# Designing a minibinder for a peptidase C39 domain-containing protein

Target, a peptidase C39 domain-containing protein: MFLLKISGDKMKIKLTKQSEGYCGPASLKMVLSIYGINKSENELAKLTKTSRKKGCDEKDIVKVAKKLGLKGYVKKNSSIFEIKKLVNKGIPVIVDWFSPEEAGHYSVVVGFEKDKILIADPHFGKVKKYRIDWFEERWFDMPFKKIIKKEIIVITK

Starting binder: MNFSDFSEEELEIYREEAKRKAKNLGYSSSKAEVEFEGNEAIYRDGLATIRYILTEDLKLDIKSLDDEGYKNR

Backbone model:
Amino acid sequence: MFLLKISGDKMKIKLTKQSEGYCGPASLKMVLSIYGINKSENELAKLTKTSRKKGCDEKDIVKVAKKLGLKGYVKKNSSIFEIKKLVNKGIPVIVDWFSPEEAGHYSVVVGFEKDKILIADPHFGKVKKYRIDWFEERWFDMPFKKIIKKEIIVITK
Amino acid sequence: MNFSDFSEEELEIYREEAKRKAKNLGYSSSKAEVEFEGNEAIYRDGLATIRYILTEDLKLDIKSLDDEGYKNR
Repeated sequence: MFLLKISGDKMKIKLTKQSEGYCGPASLKMVLSIYGINKSENELAKLTKTSRKKGCDEKDIVKVAKKLGLKGYVKKNSSIFEIKKLVNKGIPVIVDWFSPEEAGHYSVVVGFEKDKILIADPHFGKVKKYRIDWFEERWFDMPFKKIIKKEIIVITK
Repeated sequence: MNFSDFSEEELEIYREEAKRKAKNLGYSSSKAEVEFEGNEAIYRDGLATIRYILTEDLKLDIKSLDDEGYKNR
């Protein structure tokens, strides 16, 4: 169990190193752990209809969270300011972004430090720190060759 | 606005900016070329084609990335 202090608040997250192609289920698993819900990556992959080739649809992540008694939504064209507001309230934010290791990739934003964004990245199974401006230039994905910019998935109680 | 509205000096600034953005995404090559077409700056380096669109505040924003190694999720 990993305790992260974010803007004076504490966020308990169980870090998850993803199986190949399972960044969506792994990111959901980490978010659920913050809300005291413990599901395996494999169970979440089945529930979200994740495949290694097609990955995980953001709508399915929200549907599964709702089935587990939580609330959630997907938003495109978000902002760093919006993520900061959510994280400062103790709400983890899933981002869909273009990572060096995975290309189109889901990860969980867990905090900020000055000019850095703190991301629980399931590729590594640990929290990475990136410059915010560097992350912003990578904050897009191209599922089925259609660009999606500045997308977040928010899951709350 | 189209890139045809810019001077050669301004076009070179945008060419270098497109290359900088591509490098930040992990694409770089001494053979990289940038072409301008309408309101698009088109980066090509033999591996990837990246299209940037000119925004209202005169910045480049990514429109598409075509790289056969690009993993769809």

All structures and outcomes here are computed rather than measured, and may be mistaken.

## The binder's helix and its surroundings

Round 1. What happens with Arg20→Lys and Tyr27→Ser in the binder? Arg20 forms a salt bridge with target Glu137, and Tyr27 rests against target Phe98.

Prediction: The variant ranks far worse and has no reliable bound structure. Losing the aromatic contact may contribute. The parent sequence, meaning the best design so far, changes only when a variant outranks it.

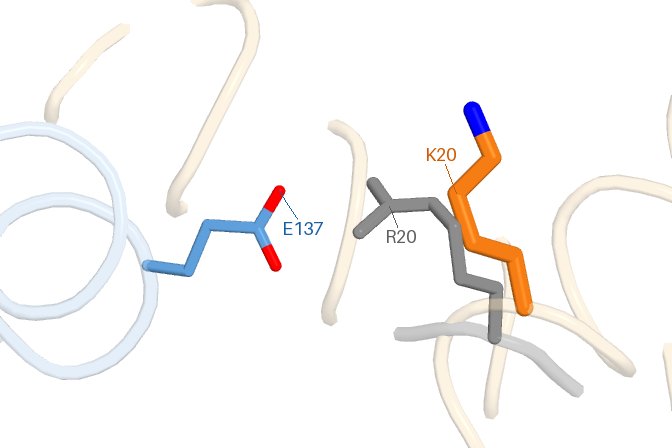
Arg20→Lys overlaid on the parent pose near target Glu137, with the old side chain gray, the new orange and the target blue. Each close-up shows one of several predicted models, with close polar atoms joined by dashes; some don't hold up in repeat predictions, and the text doesn't count them.

Round 2. How do Asn24→Trp and Leu65→Phe fare? Asn24 hydrogen-bonds to target Trp134, Glu137 and Arg138, while Leu65 contacts target Phe98 and Phe140.

Prediction: The pair is expected to hurt. No convincing pose emerges, perhaps because one or both rings are too bulky.

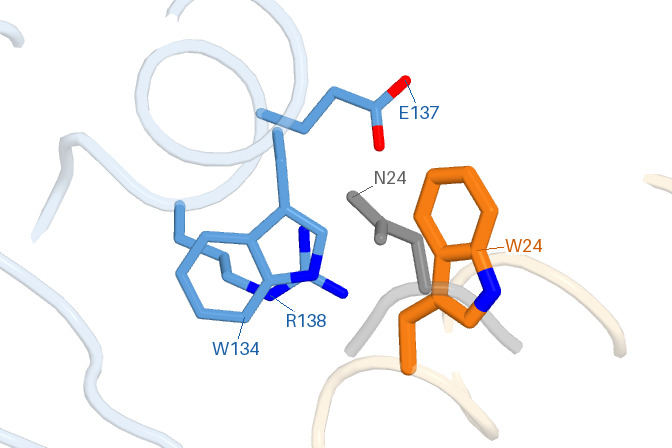
Asn24→Trp beside target Trp134, Glu137 and Arg138.

Round 3. What about Asn24→Ile with Ala32→Ser? Asn24 makes the hydrogen bonds just described, and Ala32 has no consistent target contact.

Prediction: This variant ranks better and becomes the parent sequence. Ile24 lies against target Glu137 and keeps the backbone hydrogen bond to Arg138. Binder Arg20 loses its salt bridge, while the binder's tail gains contacts with target Gly104 and His105. Improved seating may explain the gain, though neither substitution is tested alone.

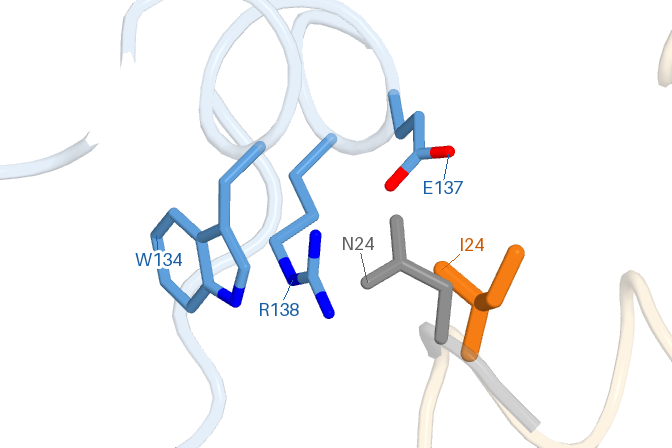
Asn24→Ile beside target Trp134, Glu137 and Arg138.

## The binder's tail

Round 4. What follows from Arg20→Lys and Lys71→Arg? Arg20 now lacks a steady partner. Lys71 forms a salt bridge with target Glu102 and bonds backbone to backbone with Gly104.

Prediction: The pair is predicted to stabilize the complex greatly, and both substitutions are kept. Arg71 retains both interactions and Lys20 has no steady partner, so the contacts do not explain the gain. Lys20's presence here casts suspicion on Ser27 in round 1, although the parent differs.

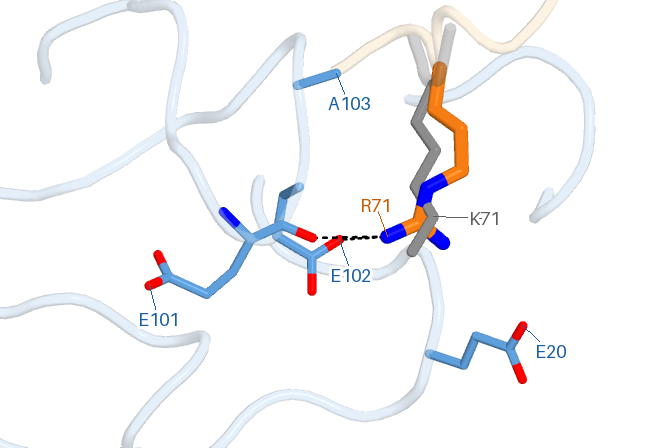
Lys71→Arg with target Glu20, Glu101, Glu102 and Ala103.

Round 5. How does the complex respond to Asp61→Asn and Arg73→Phe? Asp61 pairs with target Lys149. Arg73 forms salt bridges with target Glu58, Asp96 and Asp141, and hydrogen-bonds to Tyr106 and the Cys56 backbone.

Prediction: A large destabilization is predicted, and the binder cannot be placed reliably. Both substitutions remove charges used in salt bridges, a likely cause.

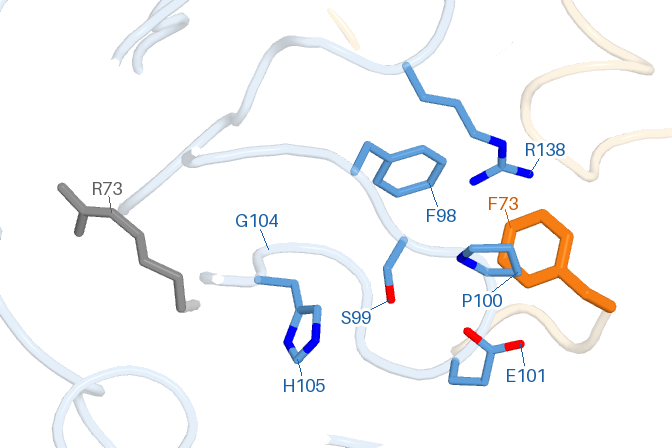
Arg73→Phe overlaid on the parent pose, with target residues including Phe98, Gly104 and His105.

Round 6. What do Lys63→Ile and Arg73→Leu do? Lys63 only grazes target Ile147, while Arg73 sits among the target's acidic side chains.

Prediction: They are expected to hurt badly. The pose is uncertain, plausibly because leucine offers those acids neither charge nor side-chain hydrogen bonds.

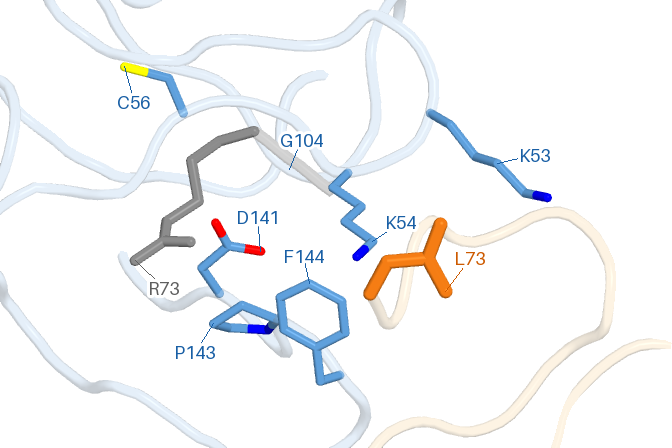
Arg73→Leu overlaid on the parent pose, with target residues including Cys56, Asp141 and Pro143.

Round 7. Where do Tyr27→Gln and Arg71→Lys leave the design? Tyr27 touches target Phe98, and Arg71 engages target Glu102 and Gly104.

Prediction: It ranks far worse. Lys71 keeps both partners, but Gln27 loses Phe98, and binder Lys21 and Ile24 lose their contacts with the target helix. Tyr27's ring may steady this region, though the return to lysine could also matter.

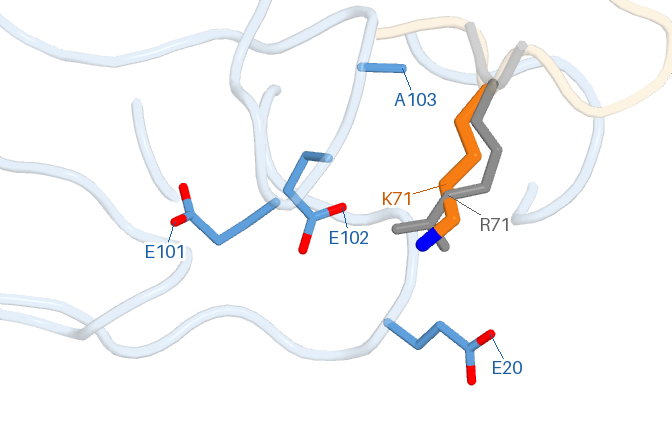
Arg71→Lys with target Glu20, Glu101, Glu102 and Ala103.

Round 8. What comes of Asn72→Tyr and Arg73→Asp? Asn72 lies against target Phe144 and hydrogen-bonds to its backbone, while Arg73 bridges the target's acidic cluster.

Prediction: The pair is predicted to destabilize the complex severely, leaving no dependable pose. The acids probably repel Asp73, and Tyr72's share is unknown.

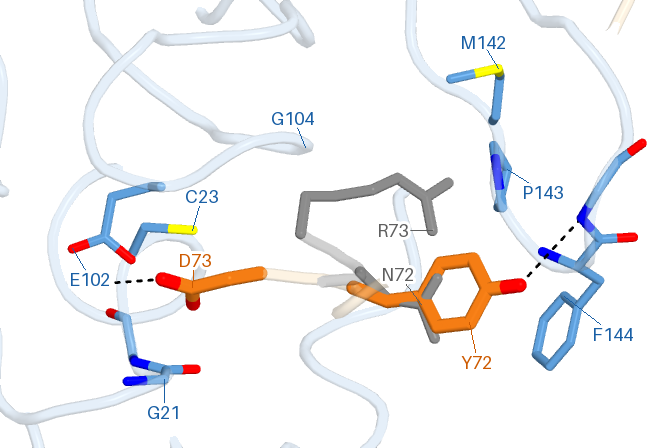
Arg73→Asp and Asn72→Tyr, with target residues including Gly104, Pro143 and Phe144.

## The target's hydrophobic patch

Round 9. How do Ile62→Leu and Leu65→Lys compare with the parent sequence? On a binder strand, Ile62 contacts target Phe140 and Ile147 and makes a backbone hydrogen bond to Lys149. Leu65 covers target Phe98 and Phe140.

Prediction: The variant ranks far worse, with no clear binding arrangement. Placing a charge against the phenylalanines is probably costly, and leucine's different shape may contribute.

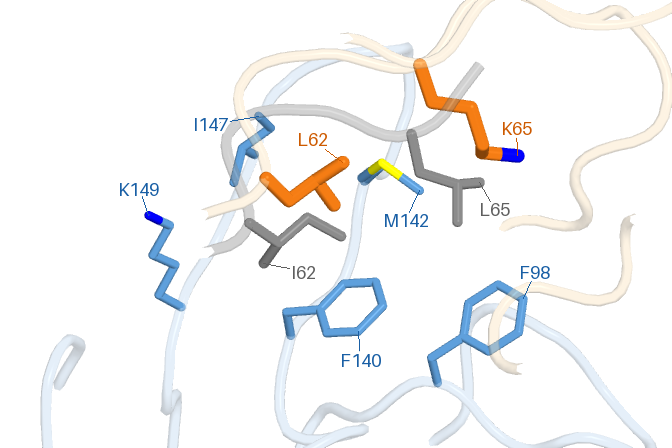
Ile62→Leu and Leu65→Lys with target Phe98, Phe140, Met142, Ile147 and Lys149.

Round 10. What is the effect of Leu25→Trp and Arg73→Met? From the binder helix, Leu25 nestles against target Phe98, Arg138 and Phe140. Arg73 pairs with the target's acids.

Prediction: These substitutions are expected to hurt greatly, and no trustworthy pose results. Methionine is long but uncharged, so it cannot replace the salt bridges, and tryptophan may crowd the patch.

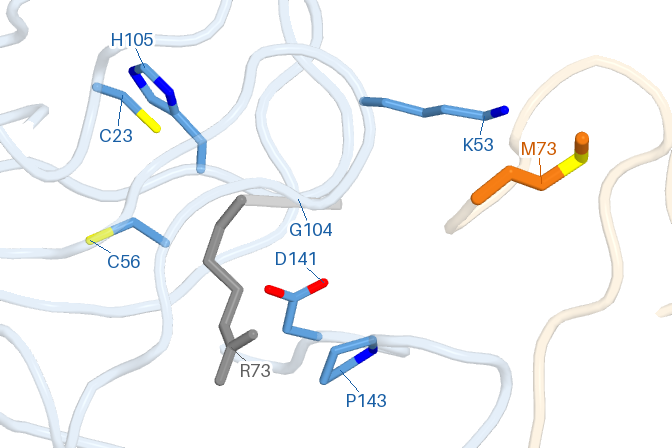
Arg73→Met overlaid on the parent pose, with target residues including Cys56, His105 and Asp141.

Round 11. What if Ile62→Tyr accompanies Arg71→Ile? Ile62 meets target Phe140, Ile147 and Lys149, and Arg71 holds target Glu102 and Gly104.

Prediction: The design ranks far worse. Tyr62 contacts target Phe140 and Met142 but loses Ile147 and Lys149, while Ile71 merely brushes the target. Lost polar bonds at either site could be responsible.

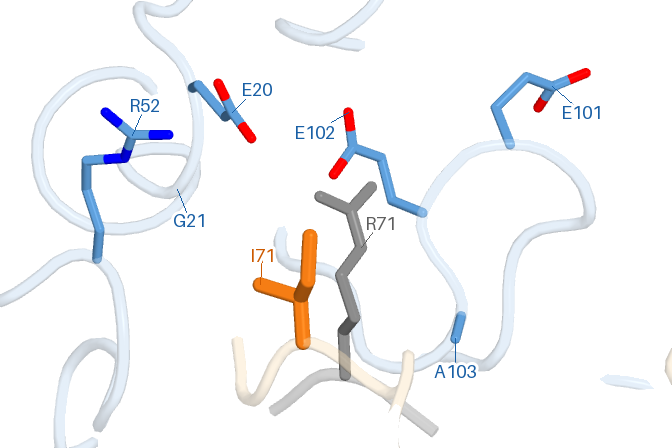
Arg71→Ile with target residues including Arg52, Glu101 and Glu102.

## The terminal loop and the scaffold

Round 12. How does Tyr70→Leu fare with Arg71→Ile? Tyr70 fits against target Phe98, Ala103, Gly104 and Met142, hydrogen-bonding to Asp141 and the Met142 backbone. Arg71 engages target Glu102 and Gly104.

Prediction: Strong destabilization is expected, and the binder's placement is unresolved. A likely reason is that neither new side chain can form hydrogen bonds or salt bridges.

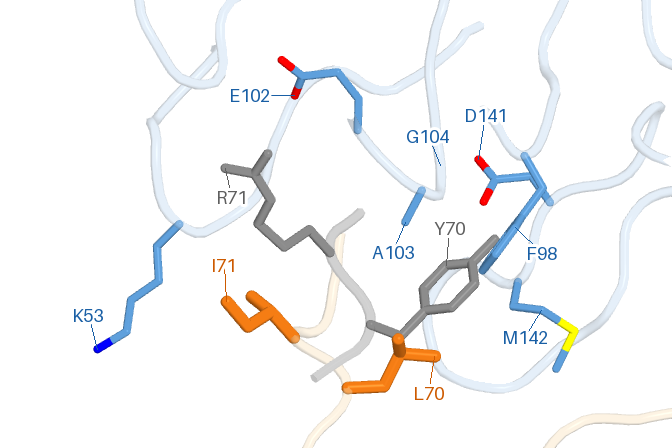
Tyr70→Leu and Arg71→Ile, with target residues including Phe98, Glu102 and Asp141.

Round 13. What changes with Ile13→Val in the helix and Glu68→Pro in the loop? Neither original residue consistently touches the target.

Prediction: The variant ranks better, and both substitutions enter the parent sequence. Neither new residue has a steady target contact to explain this. Proline might stiffen the loop leading to Tyr70, but its effect cannot be separated from valine's.

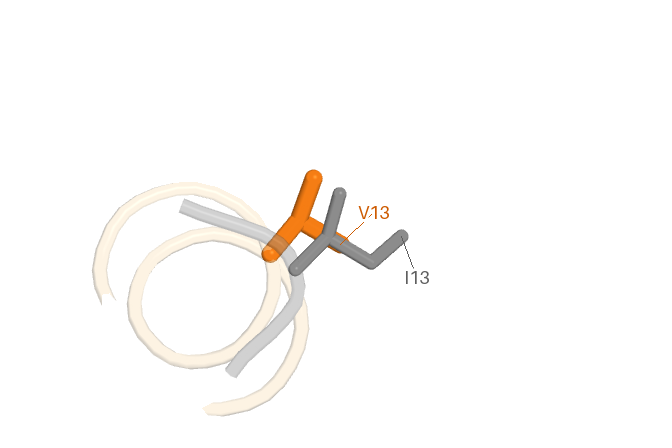
Ile13→Val, with no target residue near enough to draw.

Round 14. What results from Glu37→Ser and Tyr70→Leu? Glu37, on a strand, has no regular target partner, while Tyr70 reaches from target Phe98 to Asp141 and Met142.

Prediction: The pair is expected to hurt considerably. Leu70 keeps only Phe98, and binder Arg71 loses its hydrogen bonds to the backbone of target Glu101 and Gly104. Together with round 12, this suggests that tyrosine's ring and hydroxyl position the tail.

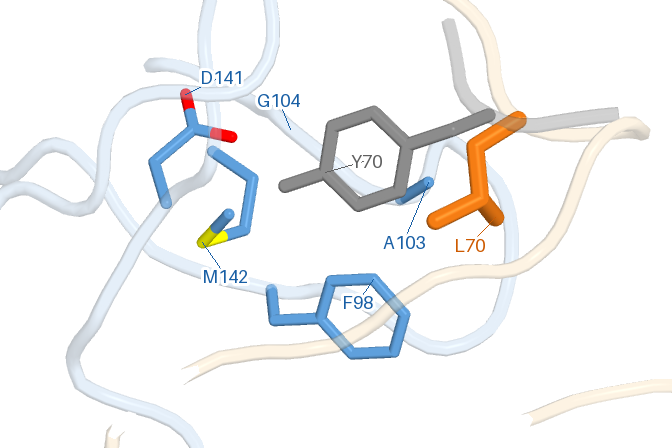
Tyr70→Leu with target Phe98, Ala103, Gly104, Asp141 and Met142.

## The helix and strand contacts

Round 15. How do Ile24→Pro and Leu65→Val perform? Ile24 contacts target Glu137 and Arg138, and Leu65 rests on target Phe98 and Phe140.

Prediction: They rank far worse than the parent sequence. Pro24 only skims Arg138, binder Lys21 and Leu25 lose their grip on the target helix, and Val65 trades both phenylalanines for target Met142. Proline may distort the binder helix, and valine may be too short.

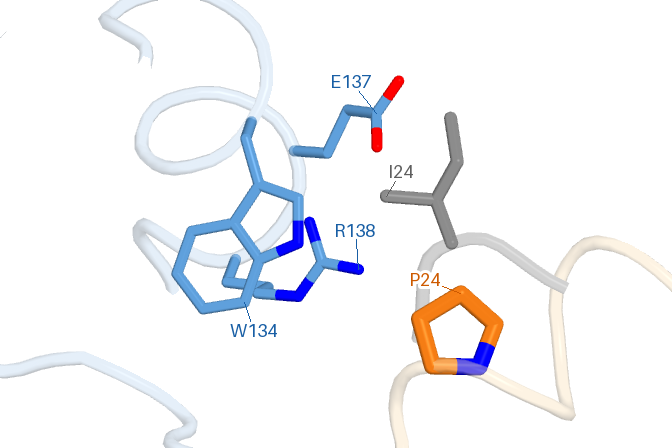
Ile24→Pro beside target Trp134, Glu137 and Arg138.

Round 16. What happens with Ile62→Asn and Leu65→Gln? Together, the original side chains cover target Phe98, Phe140 and Ile147.

Prediction: The pair is predicted to destabilize the complex sharply, and no credible pose is found. Polar amides are probably poor partners for this oily surface.

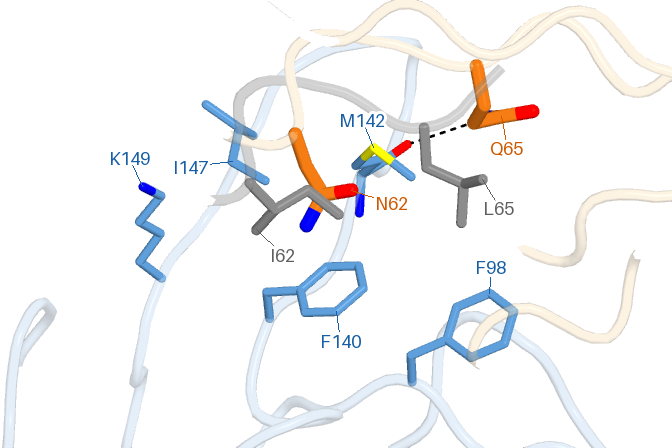
Ile62→Asn and Leu65→Gln with target Phe98, Phe140, Met142, Ile147 and Lys149.

## The whole interface

The best design comes from round 13 and carries Ile13→Val, Arg20→Lys, Asn24→Ile, Ala32→Ser, Glu68→Pro and Lys71→Arg. It ranks far better than the start, and its interface is modelled with confidence.

Final binder: MNFSDFSEEELEVYREEAKKKAKILGYSSSKSEVEFEGNEAIYRDGLATIRYILTEDLKLDIKSLDDPGYRNR

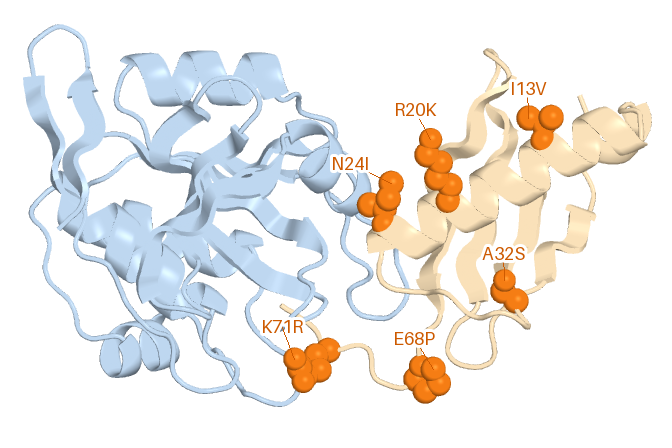
The final complex, with the target pale blue, the binder pale orange and side chains that differ from the start as orange spheres.

The predictions favor a binder tail with positive charges: Arg73 among target Glu58, Asp96 and Asp141, and Arg71 beside target Glu102. Binder Tyr70 adds a ring for packing and a hydroxyl for hydrogen bonding.

For the target's Phe98, Phe140 and Ile147, they favor medium-sized hydrophobic side chains at binder Leu25, Ile62 and Leu65, flanked by aromatic Tyr27. At the edges, binder Ile24 and Lys21 meet target Glu137, and binder Asp61 pairs with target Lys149.

Because substitutions come in pairs, these preferences remain inferences. The predictions argue against a neutral or acidic residue at binder position 73, aliphatic residues at 70 or 71, losing the ring at 27, tryptophan or proline at 24, and polar or differently sized side chains at 62 and 65.